# Side-chain replacements in a minibinder against a Brix domain-containing protein

Target, a Brix domain-containing protein from Candidatus Methanosuratincola: MTILLTTSLRPSQRTRTLCNDLAACCAAFSTFTRGKTSLPYLFEYARSKNSSKLWLVHSRFGGPSLIECYKTGDPRPVASLLIKRVQLIRELAVRSPTSTRHRPLVLPAPEREDLIPLYECLKQMLGEHASPNSGAKATELRLEFSHGAPEIFFIDSVSKLPCGPSIYLRSFRCGL

Starting binder, 75 residues: FPHFPDVNDEENIKFMADYLEEEFKQAKKRGKIKADLEGLSLKEIIKILIEAYEKEGDEESLEDAKFLKKLLKKL

The predicted pose of the binder on its target:
Amino acid sequence: MTILLTTSLRPSQRTRTLCNDLAACCAAFSTFTRGKTSLPYLFEYARSKNSSKLWLVHSRFGGPSLIECYKTGDPRPVASLLIKRVQLIRELAVRSPTSTRHRPLVLPAPEREDLIPLYECLKQMLGEHASPNSGAKATELRLEFSHGAPEIFFIDSVSKLPCGPSIYLRSFRCGL
Amino acid sequence: FPHFPDVNDEENIKFMADYLEEEFKQAKKRGKIKADLEGLSLKEIIKILIEAYEKEGDEESLEDAKFLKKLLKKL
Repeated sequence: MTILLTTSLRPSQRTRTLCNDLAACCAAFSTFTRGKTSLPYLFEYARSKNSSKLWLVHSRFGGPSLIECYKTGDPRPVASLLIKRVQLIRELAVRSPTSTRHRPLVLPAPEREDLIPLYECLKQMLGEHASPNSGAKATELRLEFSHGAPEIFFIDSVSKLPCGPSIYLRSFRCGL
Repeated sequence: FPHFPDVNDEENIKFMADYLEEEFKQAKKRGKIKADLEGLSLKEIIKILIEAYEKEGDEESLEDAKFLKKLLKKL
């Protein structure tokens, strides 16, 4: 079962590419083209796909601005990530030579204590995909906190090179 | 617009402020706002954003302005 990933209405191309990049780097996400559909329709669609989580990527002024995570059927988001900027896969200087599209996503526990709040937020957002143990080939969602801003990025467990977008956060909320 | 469930919650107020500041910065970068962000209160930021969205005039922008007007009343 996957997390349903879609956009706000009238998304920018950069926002659409972010969603495609997330779905391209691991098996956890399935994209849905929003069109003019309502939030209640999205919940019905998510139920039909057995998706317990919906990520909605908002677009503002030409770029992705916010990710809201919903539990399917609940109009109150369980988490929100305010995006400062993104680095798309095509913008990476160095990247994994191998496709990671079909790999499970894992969320390793961070070593830094100041990343624990973001880690806990991501555990809620990812649900069953928040396994800390790769066991084998995986896409690792990694966290960094430097220069005053949190970063989410994706590493191929085999090559140890980036395989997905980087998302730089201004702030985040969990447990709304 | 994102869900802002409780304007009396300090964490929610901070998240709202961060979000609206980023909206302001992007609008200014696109030439939709001429004012500087520095020194503006949250209410002032919201009022400027409402004006910018109403000037855009498309259905989506007008809905955003309506949401911000409701938010402004709660603050």

The site comprised target strand residues, including R60, L66, L82 and R170 through R173, and loop residues such as F61 and P77. The binder engaged it mainly through helix 1 and the N-terminal loop. All structures and outcomes here were predicted computationally, and none was verified by experiment. Each design was made from, and compared with, the best so far, termed the baseline. Replacements always refer to the binder.

## 1. D18→E

D18, in helix 1, lay against target R170 and S171, forming a salt bridge with the first and a hydrogen bond with the second. The D18→E variant, modelled in complex with the target, was seemingly a weaker binder and was set aside. It could not be placed reliably. Since the charge was conserved, the longer side chain may have fitted poorly.

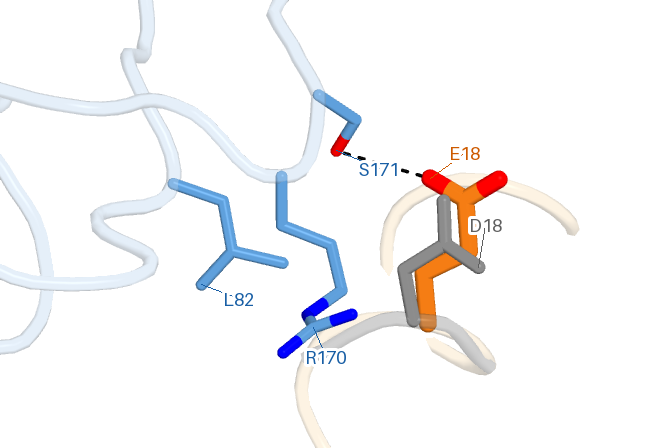
D18→E beside target L82, R170 and S171, with the old side chain in gray, the new one in orange and target residues in blue. In every panel, a dashed line is a polar contact in that particular model; some don't hold up in repeat predictions, and the text doesn't count them.

## 2. F1→M

F1, at the start of the N-terminal loop, rested against target R60. The predicted effect of F1→M on binding was favorable, and this design became the baseline. M1 only grazed target H58, while binder K32 gained contact with target F61. A flexible terminal side chain may have let the binder settle better, although the contacts gave no clear explanation.

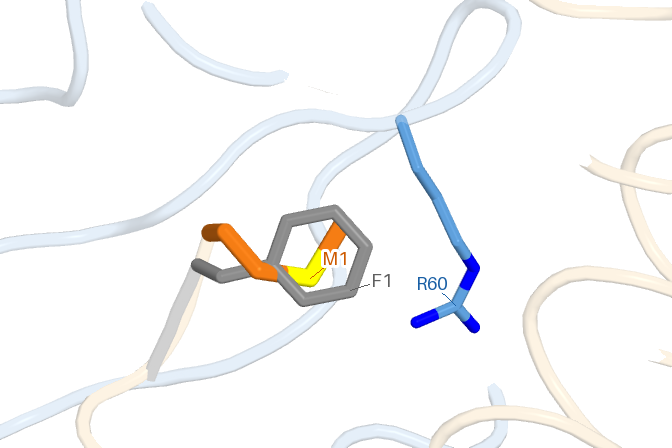
F1→M with target R60.

## 3. N12→W/E22→Y

In helix 1, N12 hydrogen-bonded to target R173, and E22 contacted target L82 and formed a salt bridge with R170. The N12→W/E22→Y mutant was expected to bind far less avidly than the baseline and was dropped. No dependable pose emerged. Loss of the charge pair or crowding by either aromatic ring could have been responsible.

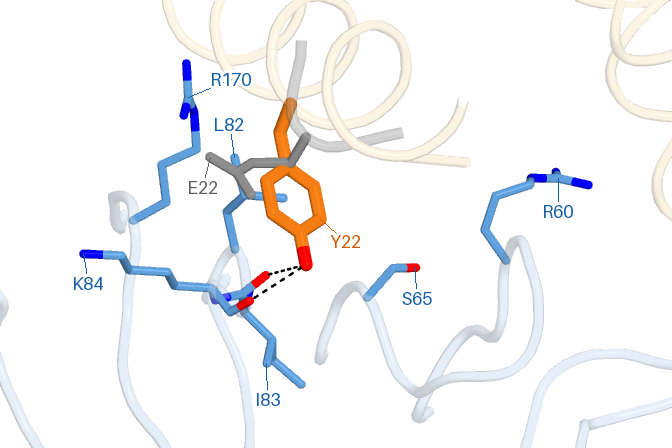
E22→Y near target R60, L82, K84 and R170.

## 4. D18→A/E56→R

D18 still formed its salt bridge with target R170, whereas E56, in helix 2, only brushed target F61. Introducing D18→A/E56→R was predicted to raise binding, and both replacements were carried forward.

A18 stayed against target R170, and R56 lightly touched target R60 and F61. Binder P2 gained contact with target H58 and binder E21 with R170, while binder Q26 lost contact with F61. Neither replacement could be credited alone, but the salt bridge at position 18 was evidently dispensable. Given the glutamate result, compactness may have mattered more there than charge.

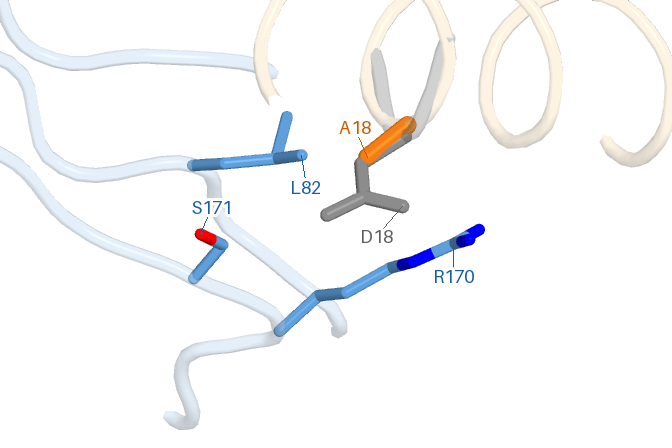
D18→A beside target L82, R170 and S171.

## 5. A27→L/L42→F

A27, in helix 1, lay against target F61, and L42, in helix 2, had no persistent target contact. Introducing A27→L/L42→F into the binder greatly increased its predicted affinity, making this design the baseline.

L27 contacted target F61, F42 made no lasting contact, and the pose shifted. Binder H3 gained a hydrogen bond to the backbone of target P75 and contact with R76, and binder F15 reached target L81. Binder P2 parted from target H58, and binder P5 and N12 lost their interactions with target R173. Leucine plausibly covered the F61 ring better than alanine, but F42 may also have contributed by altering the binder's internal packing.

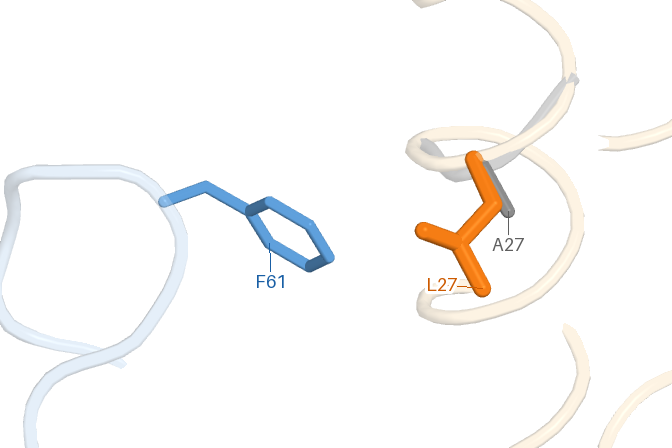
A27→L against target F61, with the old binder superimposed on the new pose.

## 6. P2→I/E11→S

P2, in the N-terminal loop, rested on target L66, and E11, in helix 1, grazed target R173. The modelled P2→I/E11→S variant appeared to be a much weaker binder and was not kept.

I2 touched target H58 as well as L66, and S11 had no stable contact. Binder P5 and N12 regained their interactions with target R173, but binder F15 lost target L81. Removing proline may have loosened the loop, although this design could not separate the two replacements.

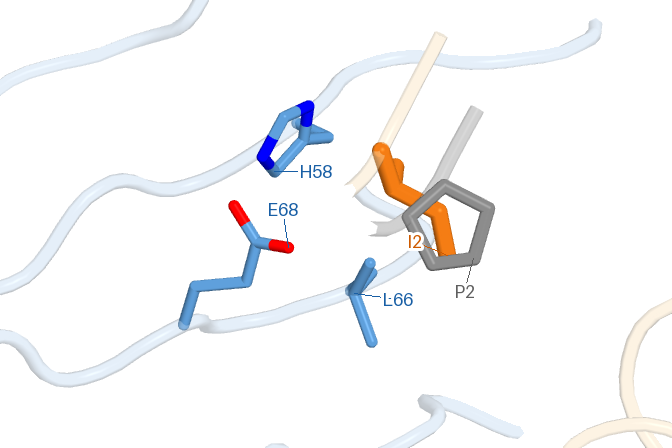
P2→I near target H58, L66 and E68.

## 7. F15→P/D64→Y

F15, in helix 1, nestled among target L66, S80, L81, L82, S171, F172 and R173. D64, in helix 3, formed a salt bridge with target R60. The computed effect of F15→P/D64→Y on binding was severely detrimental, and the baseline stood. The model found no convincing placement. Proline removed the central aromatic ring and probably distorted the helix, while tyrosine gave up a charge pair.

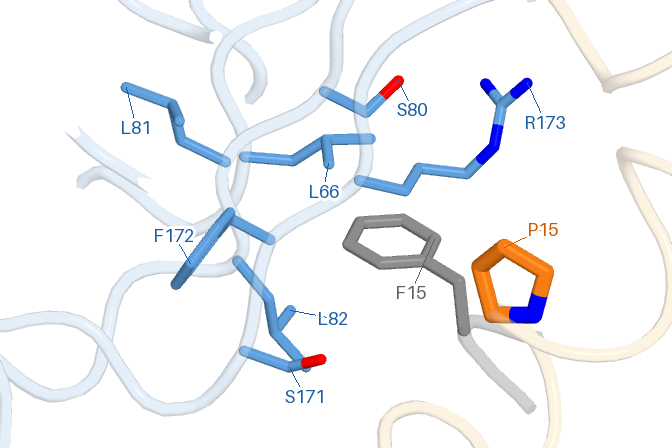
F15→P among target L66, L81, L82, F172 and R173, with the variant overlaid on the earlier pose.

## 8. N12→D/D36→E

N12 now made only marginal contact with target R173, and D36, in a binder loop, had no steady partner on the target. The N12→D/D36→E mutant was predicted to bind much less avidly than the baseline and was discarded. Its pose was uncertain, and the sparse original contacts did not explain so large a loss.

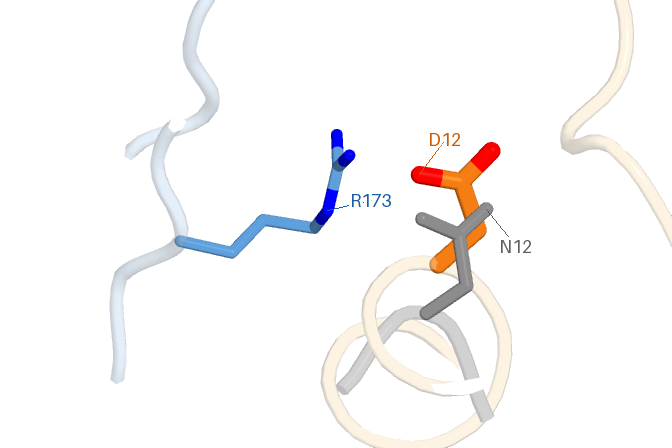
N12→D near target R173, with the variant overlaid on the earlier pose.

## 9. E22→D

E22 lay along target R170 and formed a salt bridge with it. Introducing E22→D was expected to lower binding sharply, so glutamate was retained. No reliable complex was obtained. Aspartate keeps the charge but is one methylene shorter and less favorable in a helix, suggesting that reach or helical stability mattered here.

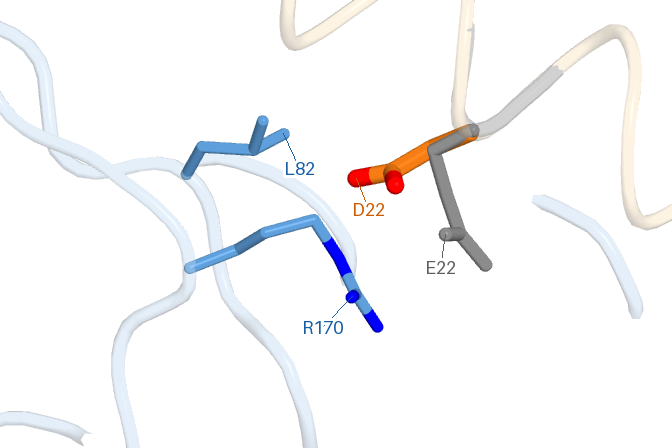
E22→D beside target L82 and R170, with the variant overlaid on the earlier pose.

## 10. P2→I/R56→S

P2 contacted target L66, while R56 no longer touched the target consistently. Introducing P2→I/R56→S decreased the binder's computed affinity, and neither replacement was kept.

I2 again spanned target H58 and L66, and S56 formed no lasting contact. Binder D9 gained a salt bridge and binder N12 a hydrogen bond with target R173, but binder F15 again lost target L81. The recurring pattern pointed tentatively to position 2.

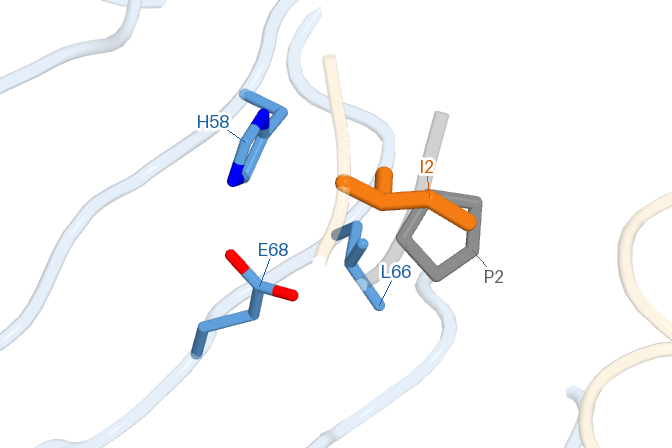
P2→I beside target H58, L66 and E68.

## 11. P2→I

Here P2, the loop residue on target L66, was replaced alone. In the modelled complex, the P2→I variant was seemingly a weaker binder, and proline stayed.

I2 contacted target H58 and L66, binder N12 engaged target R173, and binder F15 lost target L81. Isoleucine thus sufficed for the decline despite the added contacts. Proline's rigidity may have held the loop in a way that seated helix 1 better.

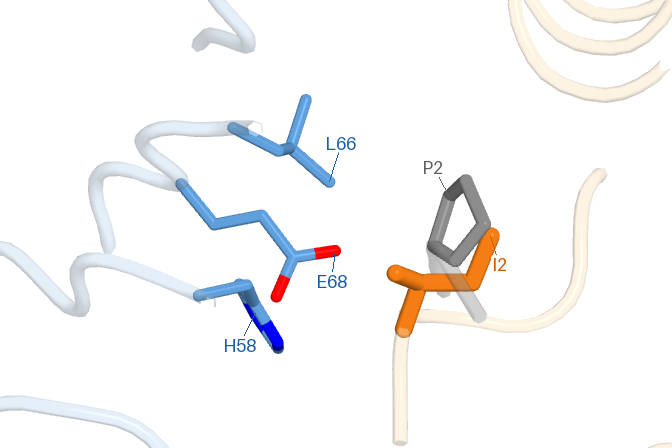
P2→I with target H58, L66 and E68.

## 12. N12→D/D64→H

N12 grazed target R173, and D64 was paired with target R60. The predicted effect of N12→D/D64→H on binding was strongly detrimental, leaving the baseline unchanged. The variant had no well-defined pose. Histidine removed the negative charge facing R60, but N12→D had already appeared in another poor design, so either could have been the cause.

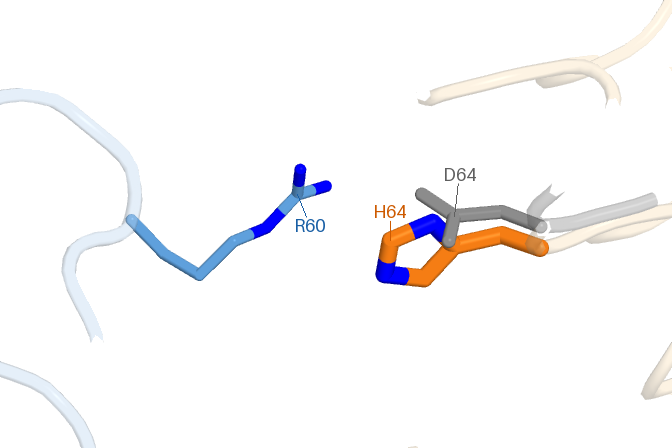
D64→H near target R60, with the variant overlaid on the earlier pose.

## 13. P2→I/D36→E

P2 sat on target L66, and D36 made no regular target contact. The P2→I/D36→E mutant was expected to bind far less avidly than the baseline and was rejected. It could not be positioned with confidence. Because P2→I alone was less damaging, D36→E probably added to the loss, perhaps through the conformation of its own loop.

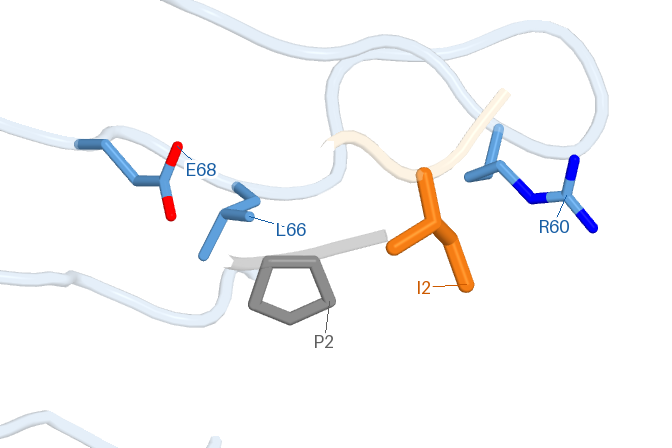
P2→I near target R60, L66 and E68, with the variant overlaid on the earlier pose.

## 14. E11→S/D64→H

E11 lightly touched target R173, and D64 formed its salt bridge with target R60. Introducing E11→S/D64→H was predicted to leave binding essentially intact, and the baseline was retained.

S11 had no persistent contact, while H64 rested against target R60. Binder P2 regained target H58, binder P5 and N12 regained target R173, and binder H3 lost its hydrogen bond to target P75. The salt bridge at position 64 therefore seemed replaceable, which made N12→D the likelier liability in design 12. E11→S was tolerated here, although it had seemed to compound the loss from P2→I.

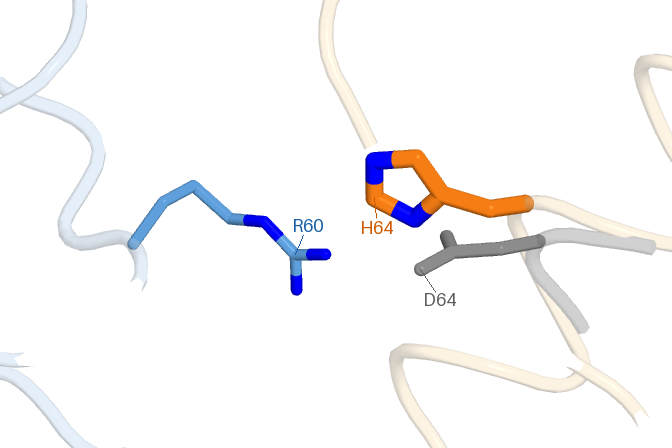
D64→H beside target R60.

## 15. E11→Q/Q26→Y

E11 skimmed target R173, and Q26, in helix 1, was back against target F61 in this baseline. Introducing E11→Q/Q26→Y greatly decreased the predicted affinity, and the design was dropped.

Q11 lay against target R173 and Y26 against target F61. Binder Y19 gained a hydrogen bond to target R60, and binder Y19 and E22 both reached F61, but binder L27 and R30 lost it. The bulky tyrosine may have displaced F61 from those partners, though a contribution from Q11 could not be excluded.

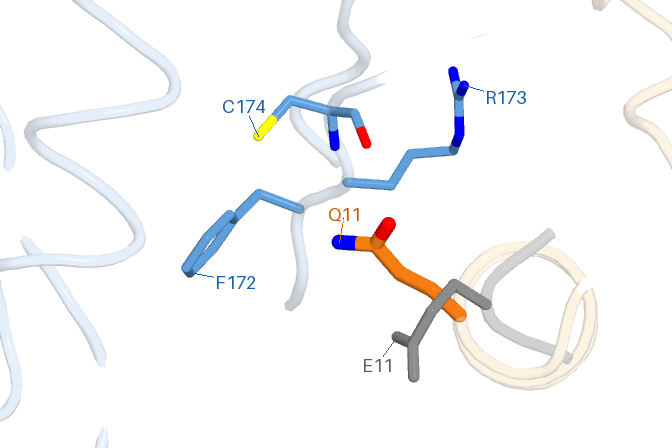
E11→Q near target F172, R173 and C174.

## 16. N12→D/Q26→E

N12 was in slight contact with target R173, and Q26 flanked target F61. The N12→D/Q26→E variant, as modelled, appeared to be a far weaker binder and was not adopted.

The pose shifted: D12 formed a salt bridge with target R170, E26 merely brushed target Q13, and binder F15 lost target L81. The added negative charges may have favored a different alignment on this arginine-rich surface. Every design containing N12→D fared much worse, although it was never tested alone.

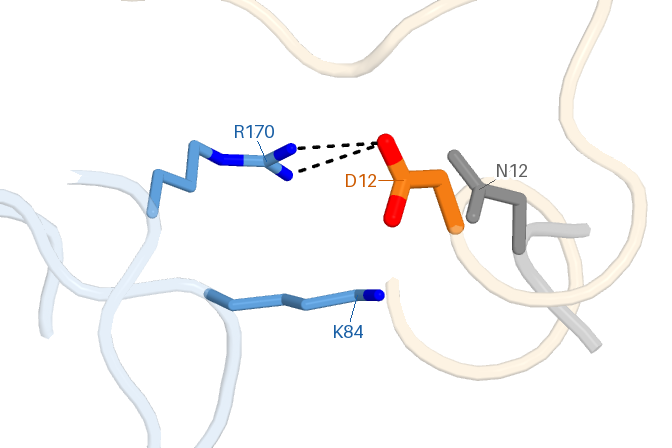
N12→D near target K84 and R170, with the old binder superimposed on the new pose.

## 17. F15→Y/E22→R

F15 occupied the patch around target L66, L82 and F172, and E22 was paired with target R170. The computed effect of F15→Y/E22→R on binding was highly detrimental, and the baseline stood. No trustworthy pose was found. Arginine would be expected to repel R170, and the tyrosine hydroxyl may have suited the largely nonpolar patch poorly. Their contributions were not separated.

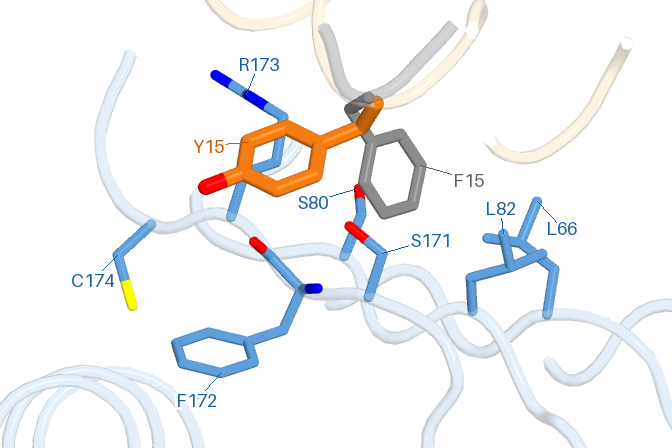
F15→Y among target L66, L82, F172 and R173, with the variant overlaid on the earlier pose.

## Final design and requirements of the site

Design 5 was the best overall, carrying F1→M/D18→A/A27→L/L42→F/E56→R. It had a confidently modelled interface and was predicted to bind far better than the starting binder.

Final sequence: MPHFPDVNDEENIKFMAAYLEEEFKQLKKRGKIKADLEGLSFKEIIKILIEAYEKRGDEESLEDAKFLKKLLKKL

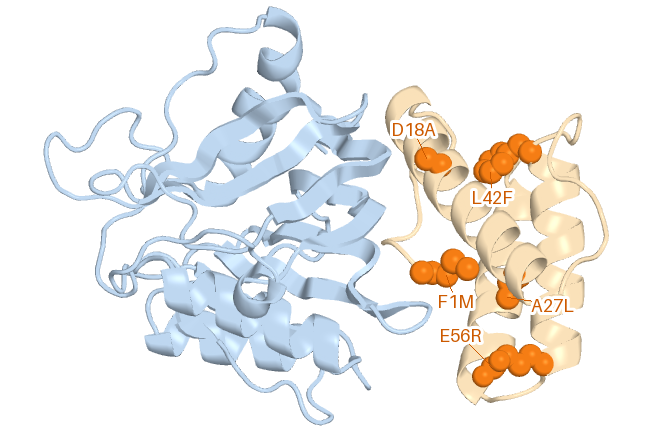
The final complex, with the target in pale blue, the binder in pale orange and side chains that differ from the start as orange spheres.

The predictions favored an interface built on helix 1. Binder F15 sat on the patch formed by target L66, S80 to L82 and S171 to R173, with binder Y19 alongside on L82. Binder E22 supplied a long acidic side chain to target R170, and even aspartate was a poor substitute. Binder Q26, L27 and R30 surrounded target F61, with leucine at position 27 arriving together with F42 in the largest gain.

In the N-terminal loop, the predictions favored methionine over phenylalanine at position 1 and proline over isoleucine at position 2, while binder H3 hydrogen-bonded to target E68 and P75. Binder E23 and D64 paired with target R60, although histidine at position 64 was tolerated alongside E11→S. Position 18 appeared to suit a small side chain and did not need a charge.

The predictions disfavored glutamate at position 18 and every replacement tried at position 22. They also disfavored designs that altered F15, N12, Q26 or D36, though these were changed only in combination. Extra contacts or acidic groups near the target's arginines did not reliably improve predicted binding, and the safer course appeared to be preserving the seating of binder F15, the salt bridge from binder E22 and the enclosure of target F61.